The binder covered a patch of a putative quinol monooxygenase from Actinomycetes where a helical stretch lies beside a strand, presenting phenylalanine and isoleucine side chains within a largely acidic rim.

Target sequence: MESPIVVVATIVPKKAAWDEVVSILNATQADVHSNESGCELYALHTDDECLVMVEKWTGRAELDQHFAAPPFNALGGLLEGKLAAEIEIKELRPVPAGSPTQGQL

Starting design, a 91-residue minibinder: NRLNVEELRTLLRGIAENARDQHRRVLGFDPEAERVFDEVERDGSRASAERLLRLIDAIENGGRIPPNASLFRYQLGILRRVAREFIAALQ

The two are predicted to dock like this:
């Protein structure tokens, strides 16, 4: 059985575009939640300076299918001109420890 | 999840279609690039995947990807990996 994959994507909107970027990402979340069964988590976070999407996918194939899907393809165009920095994407595998609910996503 | 050859071919086509759209947006229309993407969609063959890998190399080595195109760079990395997996599965 393939290991789950966690993705952490950091997105820094331009100040004037903050609400619009949040709205775009919320729409993407809705599409992913509804249509991509391999998605176990697709959750937006913030420290009020940047936005962070924290994601969990059942496996490599499901994450790859996300990158073949229309919601992801549309993001580049929707976000064009609205960001203050390059999007940073980090792909991770769990290193499980302790409780299954506390020691991994 | 292990994908069979036909599943990898379908995945390759989908990821490549998204990469073509991003290429057009980021780098503009390029007839040579379009031909390579068309061959992947049309043929989905070992040869078309090999040409796609050479196109990705040319794009990345050409130094023309703007700094604000991080999603495109990420897509190219995924496309490269899936193309390699597809080619390996044909052997």

All structures and binding outcomes here were computed, not measured. Mutations were made in the binder, each time on the working design, meaning the best one so far.

## Design 1

Mutating isoleucine 15 to alanine, serine 70 to isoleucine and tyrosine 74 to histidine produced much weaker predicted binding. Ala15 hardly reached target Ala68, and Ile70 lost serine's hydrogen bond to the backbone of target Ile87. His74 still lay against target Phe67 and Ile89 and added a hydrogen bond to Glu91. The smaller side chains at 15 and 74 may have buried less hydrophobic surface.

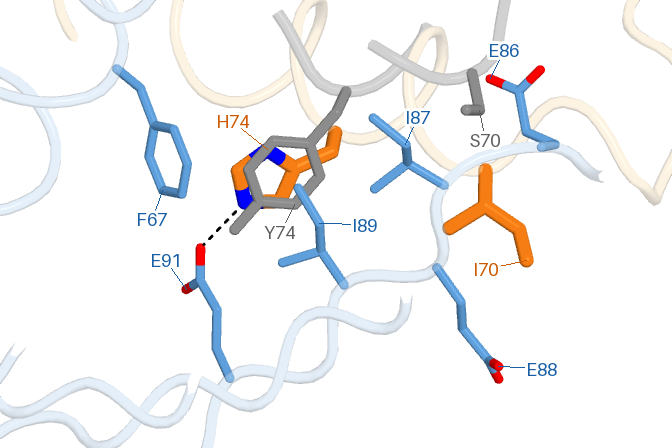
Tyrosine 74 to histidine and serine 70 to isoleucine, with old side chains gray, new ones orange, and target residues, including Phe67, Ile87 and Glu91, blue. The close-ups each come from a single predicted structure, whose polar contacts are dashed; only those that persist from model to model count as bonds in the text.

## Design 2

With asparagine 1 to arginine, asparagine 18 to histidine and glutamine 22 to phenylalanine, expected binding was weaker than the working design's. Asn18 had hydrogen-bonded to the target backbone from Phe67 to Ala69; the bulkier His18 engaged Phe72 and Asn73, perhaps fitting less well against that backbone. Binder positions 1 and 22 ended with little or no contact.

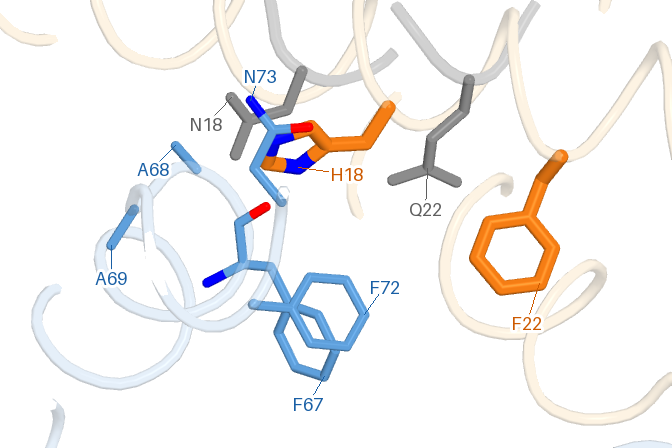
Asparagine 18 to histidine and glutamine 22 to phenylalanine, with target Phe67, Phe72 and Asn73.

## Design 3

The form with glutamine 75 to leucine and glutamate 85 to aspartate was predicted to perform better, and became the working design. Leu75 exchanged a hydrogen bond to the target backbone for contact with Phe67 and Phe72, whose rings suit a nonpolar neighbour. Shortening residue 85 withdrew a negative charge from near target Asp64. Either could explain the gain.

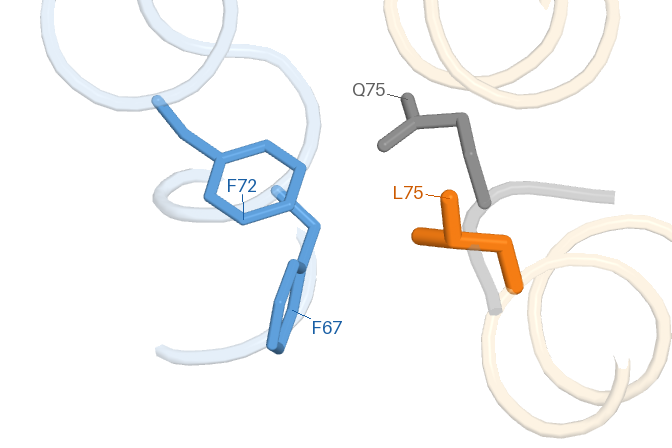
Glutamine 75 to leucine, with target Phe67 and Phe72.

## Design 4

Modelled with the target, the variant carrying leucine 11 to phenylalanine and arginine 25 to serine seemed a much weaker binder. Phe11 kept leucine's contacts with target Asp64 and Gln65 and added Ala61, while Ser25 gave up salt bridges to target Glu80 and Glu86. Lost charge pairing was a plausible cause, though the ring's bulk could also have mattered.

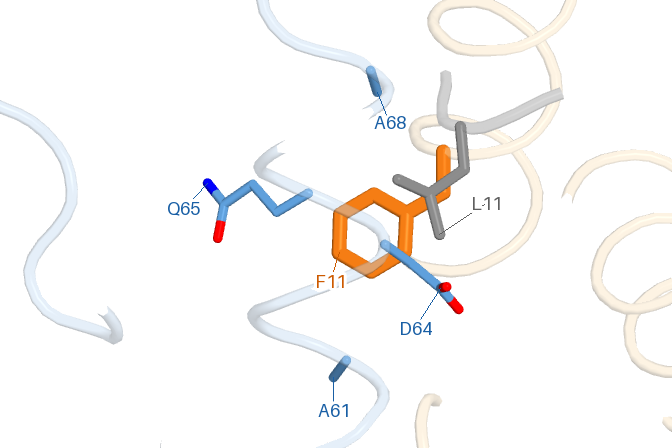
Leucine 11 to phenylalanine, with target Ala61, Asp64 and Gln65.

## Design 5

Mutating asparagine 18 to glutamine, serine 70 to arginine and leucine 71 to phenylalanine gave weaker computed binding. Gln18 lost the hydrogen bond to the backbone of target Phe67, and Arg70 traded one to target Ile89 for a salt bridge with Glu88. Phe71 no longer met target Ile87, and binder Leu75 left both target phenylalanines, suggesting disturbed central packing.

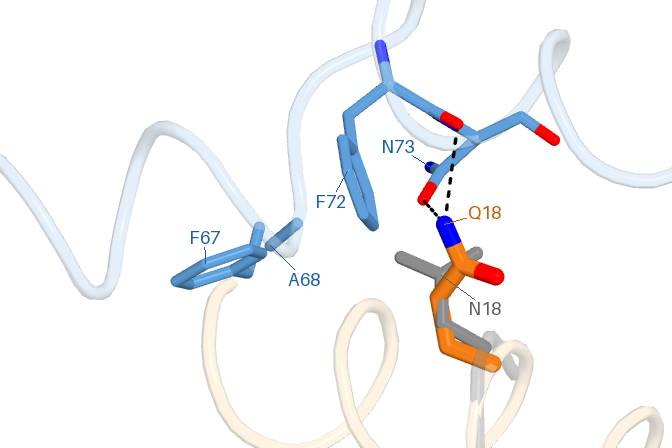
Asparagine 18 to glutamine, with target Phe67, Phe72 and Asn73.

## Design 6

For asparagine 18 to threonine with aspartate 21 to asparagine, binding was expected to be stronger, and both were kept. Thr18 preserved the hydrogen bonds to target Asn73 and the Phe67 backbone, along with the Phe72 contact. Residue 21, previously without a steady partner, only grazed target Asn73. These small differences did not clearly explain the gain.

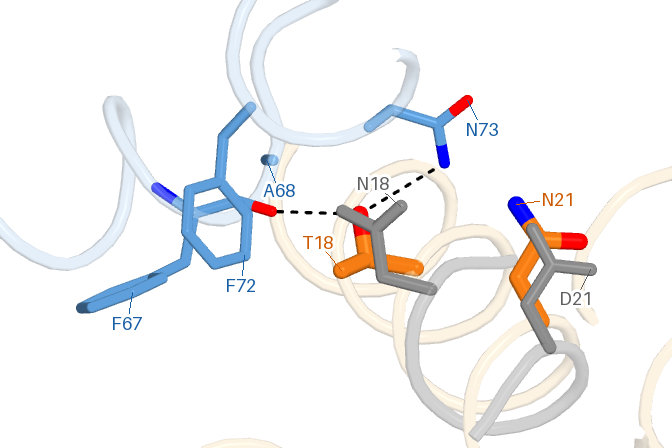
Asparagine 18 to threonine and aspartate 21 to asparagine, with target Phe67, Phe72 and Asn73.

## Design 7

The form with isoleucine 15 to threonine and leucine 71 to glutamate performed far worse in prediction, and could not be placed reliably on the target. Ile15 had rested on target Asp64 and Ala68, and Leu71 on target Phe72, Ile87 and Ile89. Burying a carboxylate among those last, nonpolar residues would probably be costly.

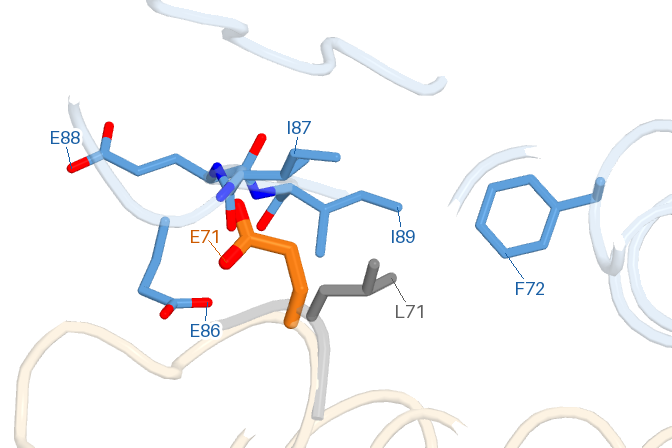
Leucine 71 to glutamate, superimposed on the earlier design's pose, with target Phe72, Ile87 and Ile89.

## Design 8

In the modelled complex, isoleucine 15 to methionine, alanine 19 to valine and serine 45 to threonine made a seemingly stronger binder, the new working design. Met15 kept target Ala68 and exchanged Asp64 for Phe67, a plausible benefit of a longer, flexible nonpolar chain. Binder Leu75 also regained target Phe72, lost in design 6, and binder Asn21 hydrogen-bonded to target Asn73. Val19 and Thr45 made no lasting contact but might have acted indirectly.

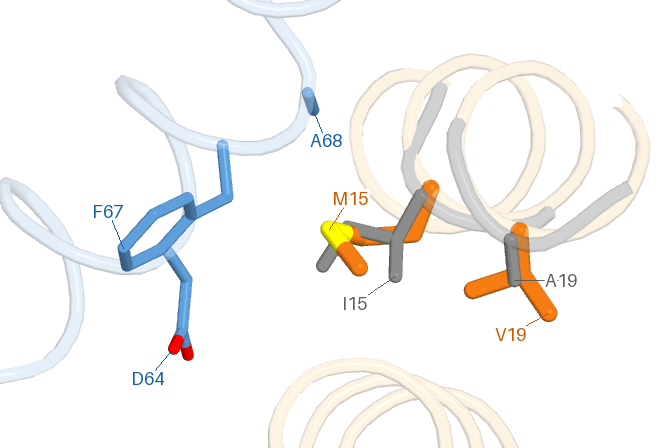
Isoleucine 15 to methionine and alanine 19 to valine, with target Asp64, Phe67 and Ala68.

## Design 9

Mutating leucine 71 to glutamine and isoleucine 78 to lysine weakened predicted binding. Gln71 lost target Phe72. Lys78 stayed on target Phe67 and formed salt bridges with Asp64 and Glu91, but approached the target's positive Arg60. That repulsion, or the polar group at 71, may have outweighed the new pairings.

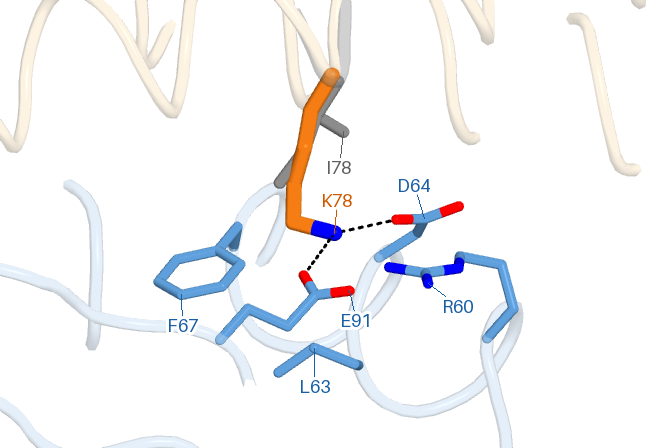
Isoleucine 78 to lysine, with target Arg60, Asp64, Phe67 and Glu91.

## Design 10

With asparagine 1 to serine, leucine 3 to alanine and serine 70 to valine, expected binding was about level with the working design, which was retained. The binder's N-terminus let go of target Ala61. Val70 still touched target Glu88 but lacked a hydroxyl to bond with the Ile89 backbone. Both lost interactions appeared dispensable.

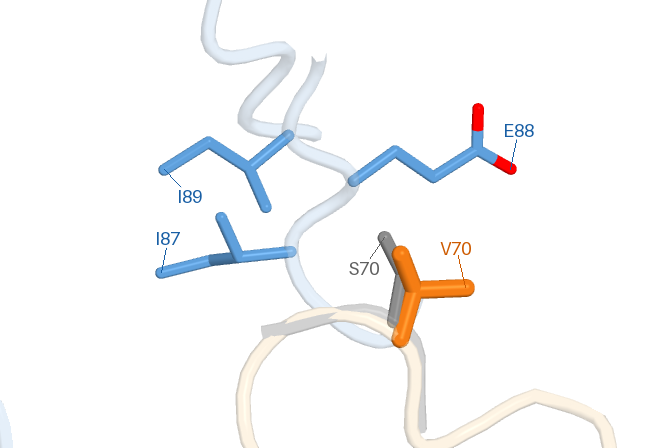
Serine 70 to valine, with target Ile87, Glu88 and Ile89.

## Design 11

The form with methionine 15 to isoleucine, leucine 71 to aspartate and arginine 81 to tryptophan was predicted to perform far worse. The binder adopted a different pose: Ile15 had no stable partner, Asp71 left the hydrophobic patch for target Pro70, and Trp81 met target Asn26, Ala27 and Ala30 instead of Arg60 and Asp64. As in design 7, an acid at 71 may have been incompatible with the original site.

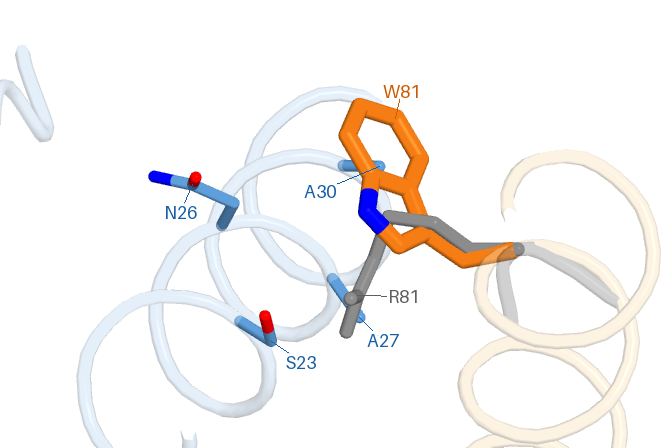
Arginine 81 to tryptophan, with the old binder superimposed on the new pose, beside target Asn26, Ala27 and Ala30.

## Design 12

Modelled in complex, the variant with tyrosine 74 to tryptophan and leucine 75 to tryptophan looked a much weaker binder. Trp74 kept target Phe67 and Ile89 but lost tyrosine's hydrogen bond to Glu91. Trp75 held target Phe72 but not Phe67. The larger rings probably fitted this surface poorly despite their hydrophobicity.

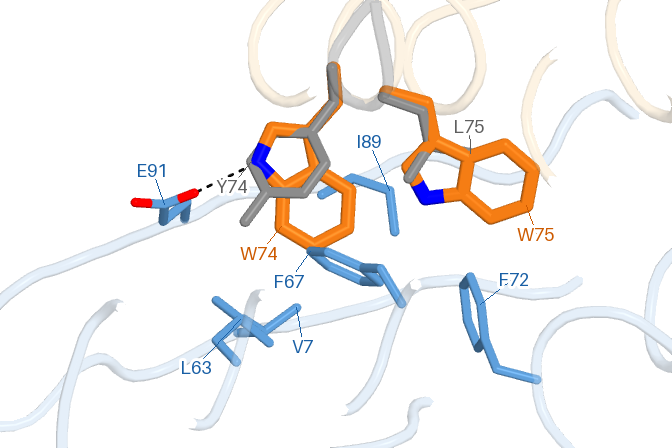
Tyrosine 74 to tryptophan and leucine 75 to tryptophan, with target Phe67, Phe72, Ile89 and Glu91.

## Design 13

Mutating glutamate 17 to glutamine and isoleucine 78 to valine left computed binding essentially unaltered, and neither was kept. Residue 17 lay against target Asn73 with or without its charge. The shorter Val78 lost target Phe67 and only brushed Asp64, suggesting that isoleucine's contact contributed little.

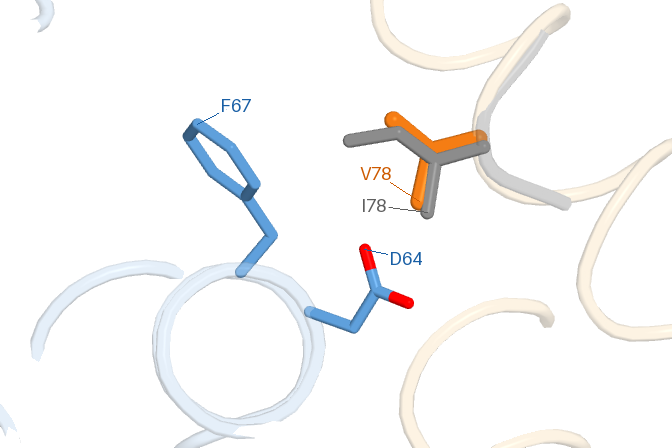
Isoleucine 78 to valine, with target Asp64 and Phe67.

## Design 14

For leucine 11 to lysine, asparagine 68 to aspartate and serine 70 to arginine, binding was expected to be much weaker. Lys11 lost its packing against target Asp64 while hydrogen-bonding to the Ala61 backbone. Binder Asp68 put a negative charge beside target Glu86, a likely penalty. Arg70 again paired with target Glu88, without rescuing the design.

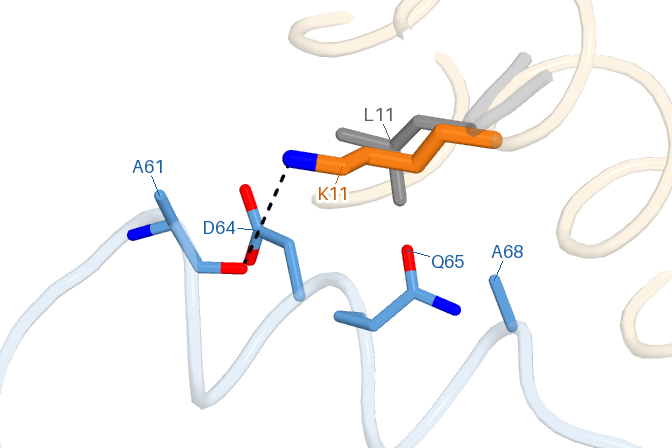
Leucine 11 to lysine, with target Ala61, Asp64 and Gln65.

## Design 15

The form with tyrosine 74 to lysine and arginine 81 to glutamine performed worse than the working design in prediction. Lys74 formed a salt bridge with target Glu91 but no longer covered Phe67. Gln81 lost arginine's contact with target Arg60 and its salt bridge to Asp64. The new charge pair apparently did not repay these losses.

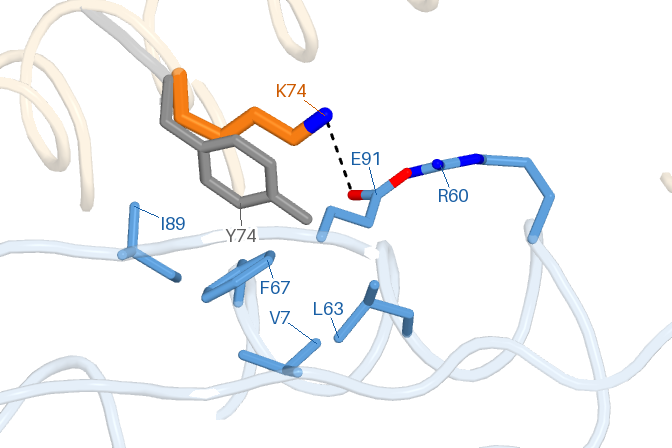
Tyrosine 74 to lysine, with target Arg60, Phe67, Ile89 and Glu91.

## Design 16

As modelled, leucine 11 to histidine with asparagine 21 to histidine made a seemingly much weaker binder. His11 retained target Gln65 but not Asp64, and His21 lost the hydrogen bond to target Asn73. A rigid ring may have fitted poorly at either position.

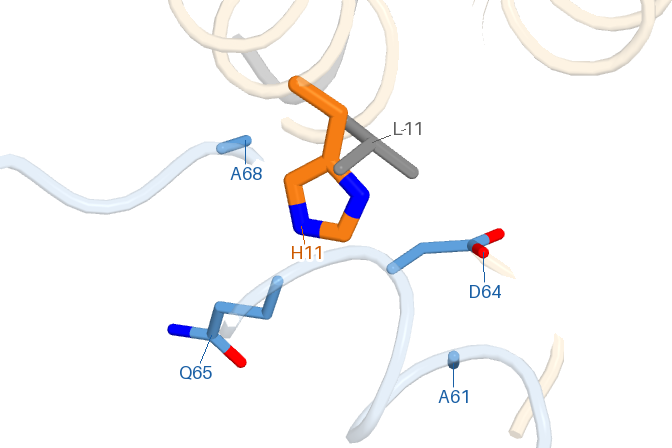
Leucine 11 to histidine, with target Asp64 and Gln65.

## What the predictions favored

Design 8 was the best overall, with a confidently modelled interface and far better predicted binding than the start. It combined the mutations of designs 3, 6 and 8.

Final sequence: NRLNVEELRTLLRGMAETVRNQHRRVLGFDPEAERVFDEVERDGTRASAERLLRLIDAIENGGRIPPNASLFRYLLGILRRVARDFIAALQ

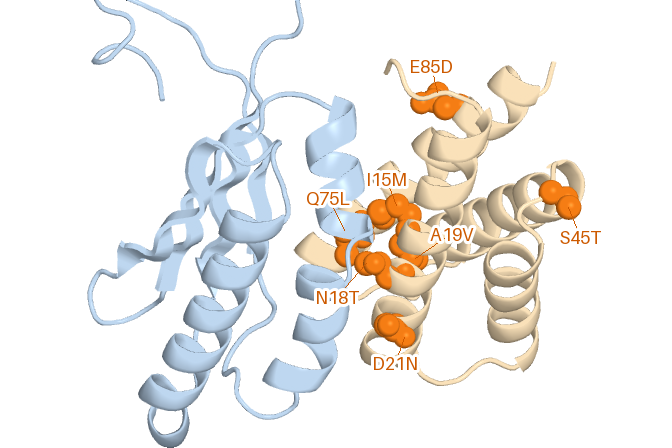
The whole final complex, with the target pale blue, the binder pale orange and side chains that differ from the start as orange spheres.

Because mutations came in groups, individual preferences remained inferences. The predictions favored covering target Phe67, Phe72, Ile87 and Ile89 with well-fitted hydrophobic side chains: methionine at binder position 15, leucines at 71 and 75, and tyrosine at 74, which also hydrogen-bonded to target Glu91. Around these, they favored leucine at 11, compact hydrogen-bonding residues at 18 and 21, and arginines at 25 and 81 toward the acidic rim. The binder's N-terminus and positions 17, 70 and 78 tolerated modest changes.

They disfavored polar and especially acidic residues at binder position 71, larger rings at 71, 74 and 75, small side chains at 15, and a negative charge beside target Glu86. New salt bridges did not make up for lost hydrophobic packing.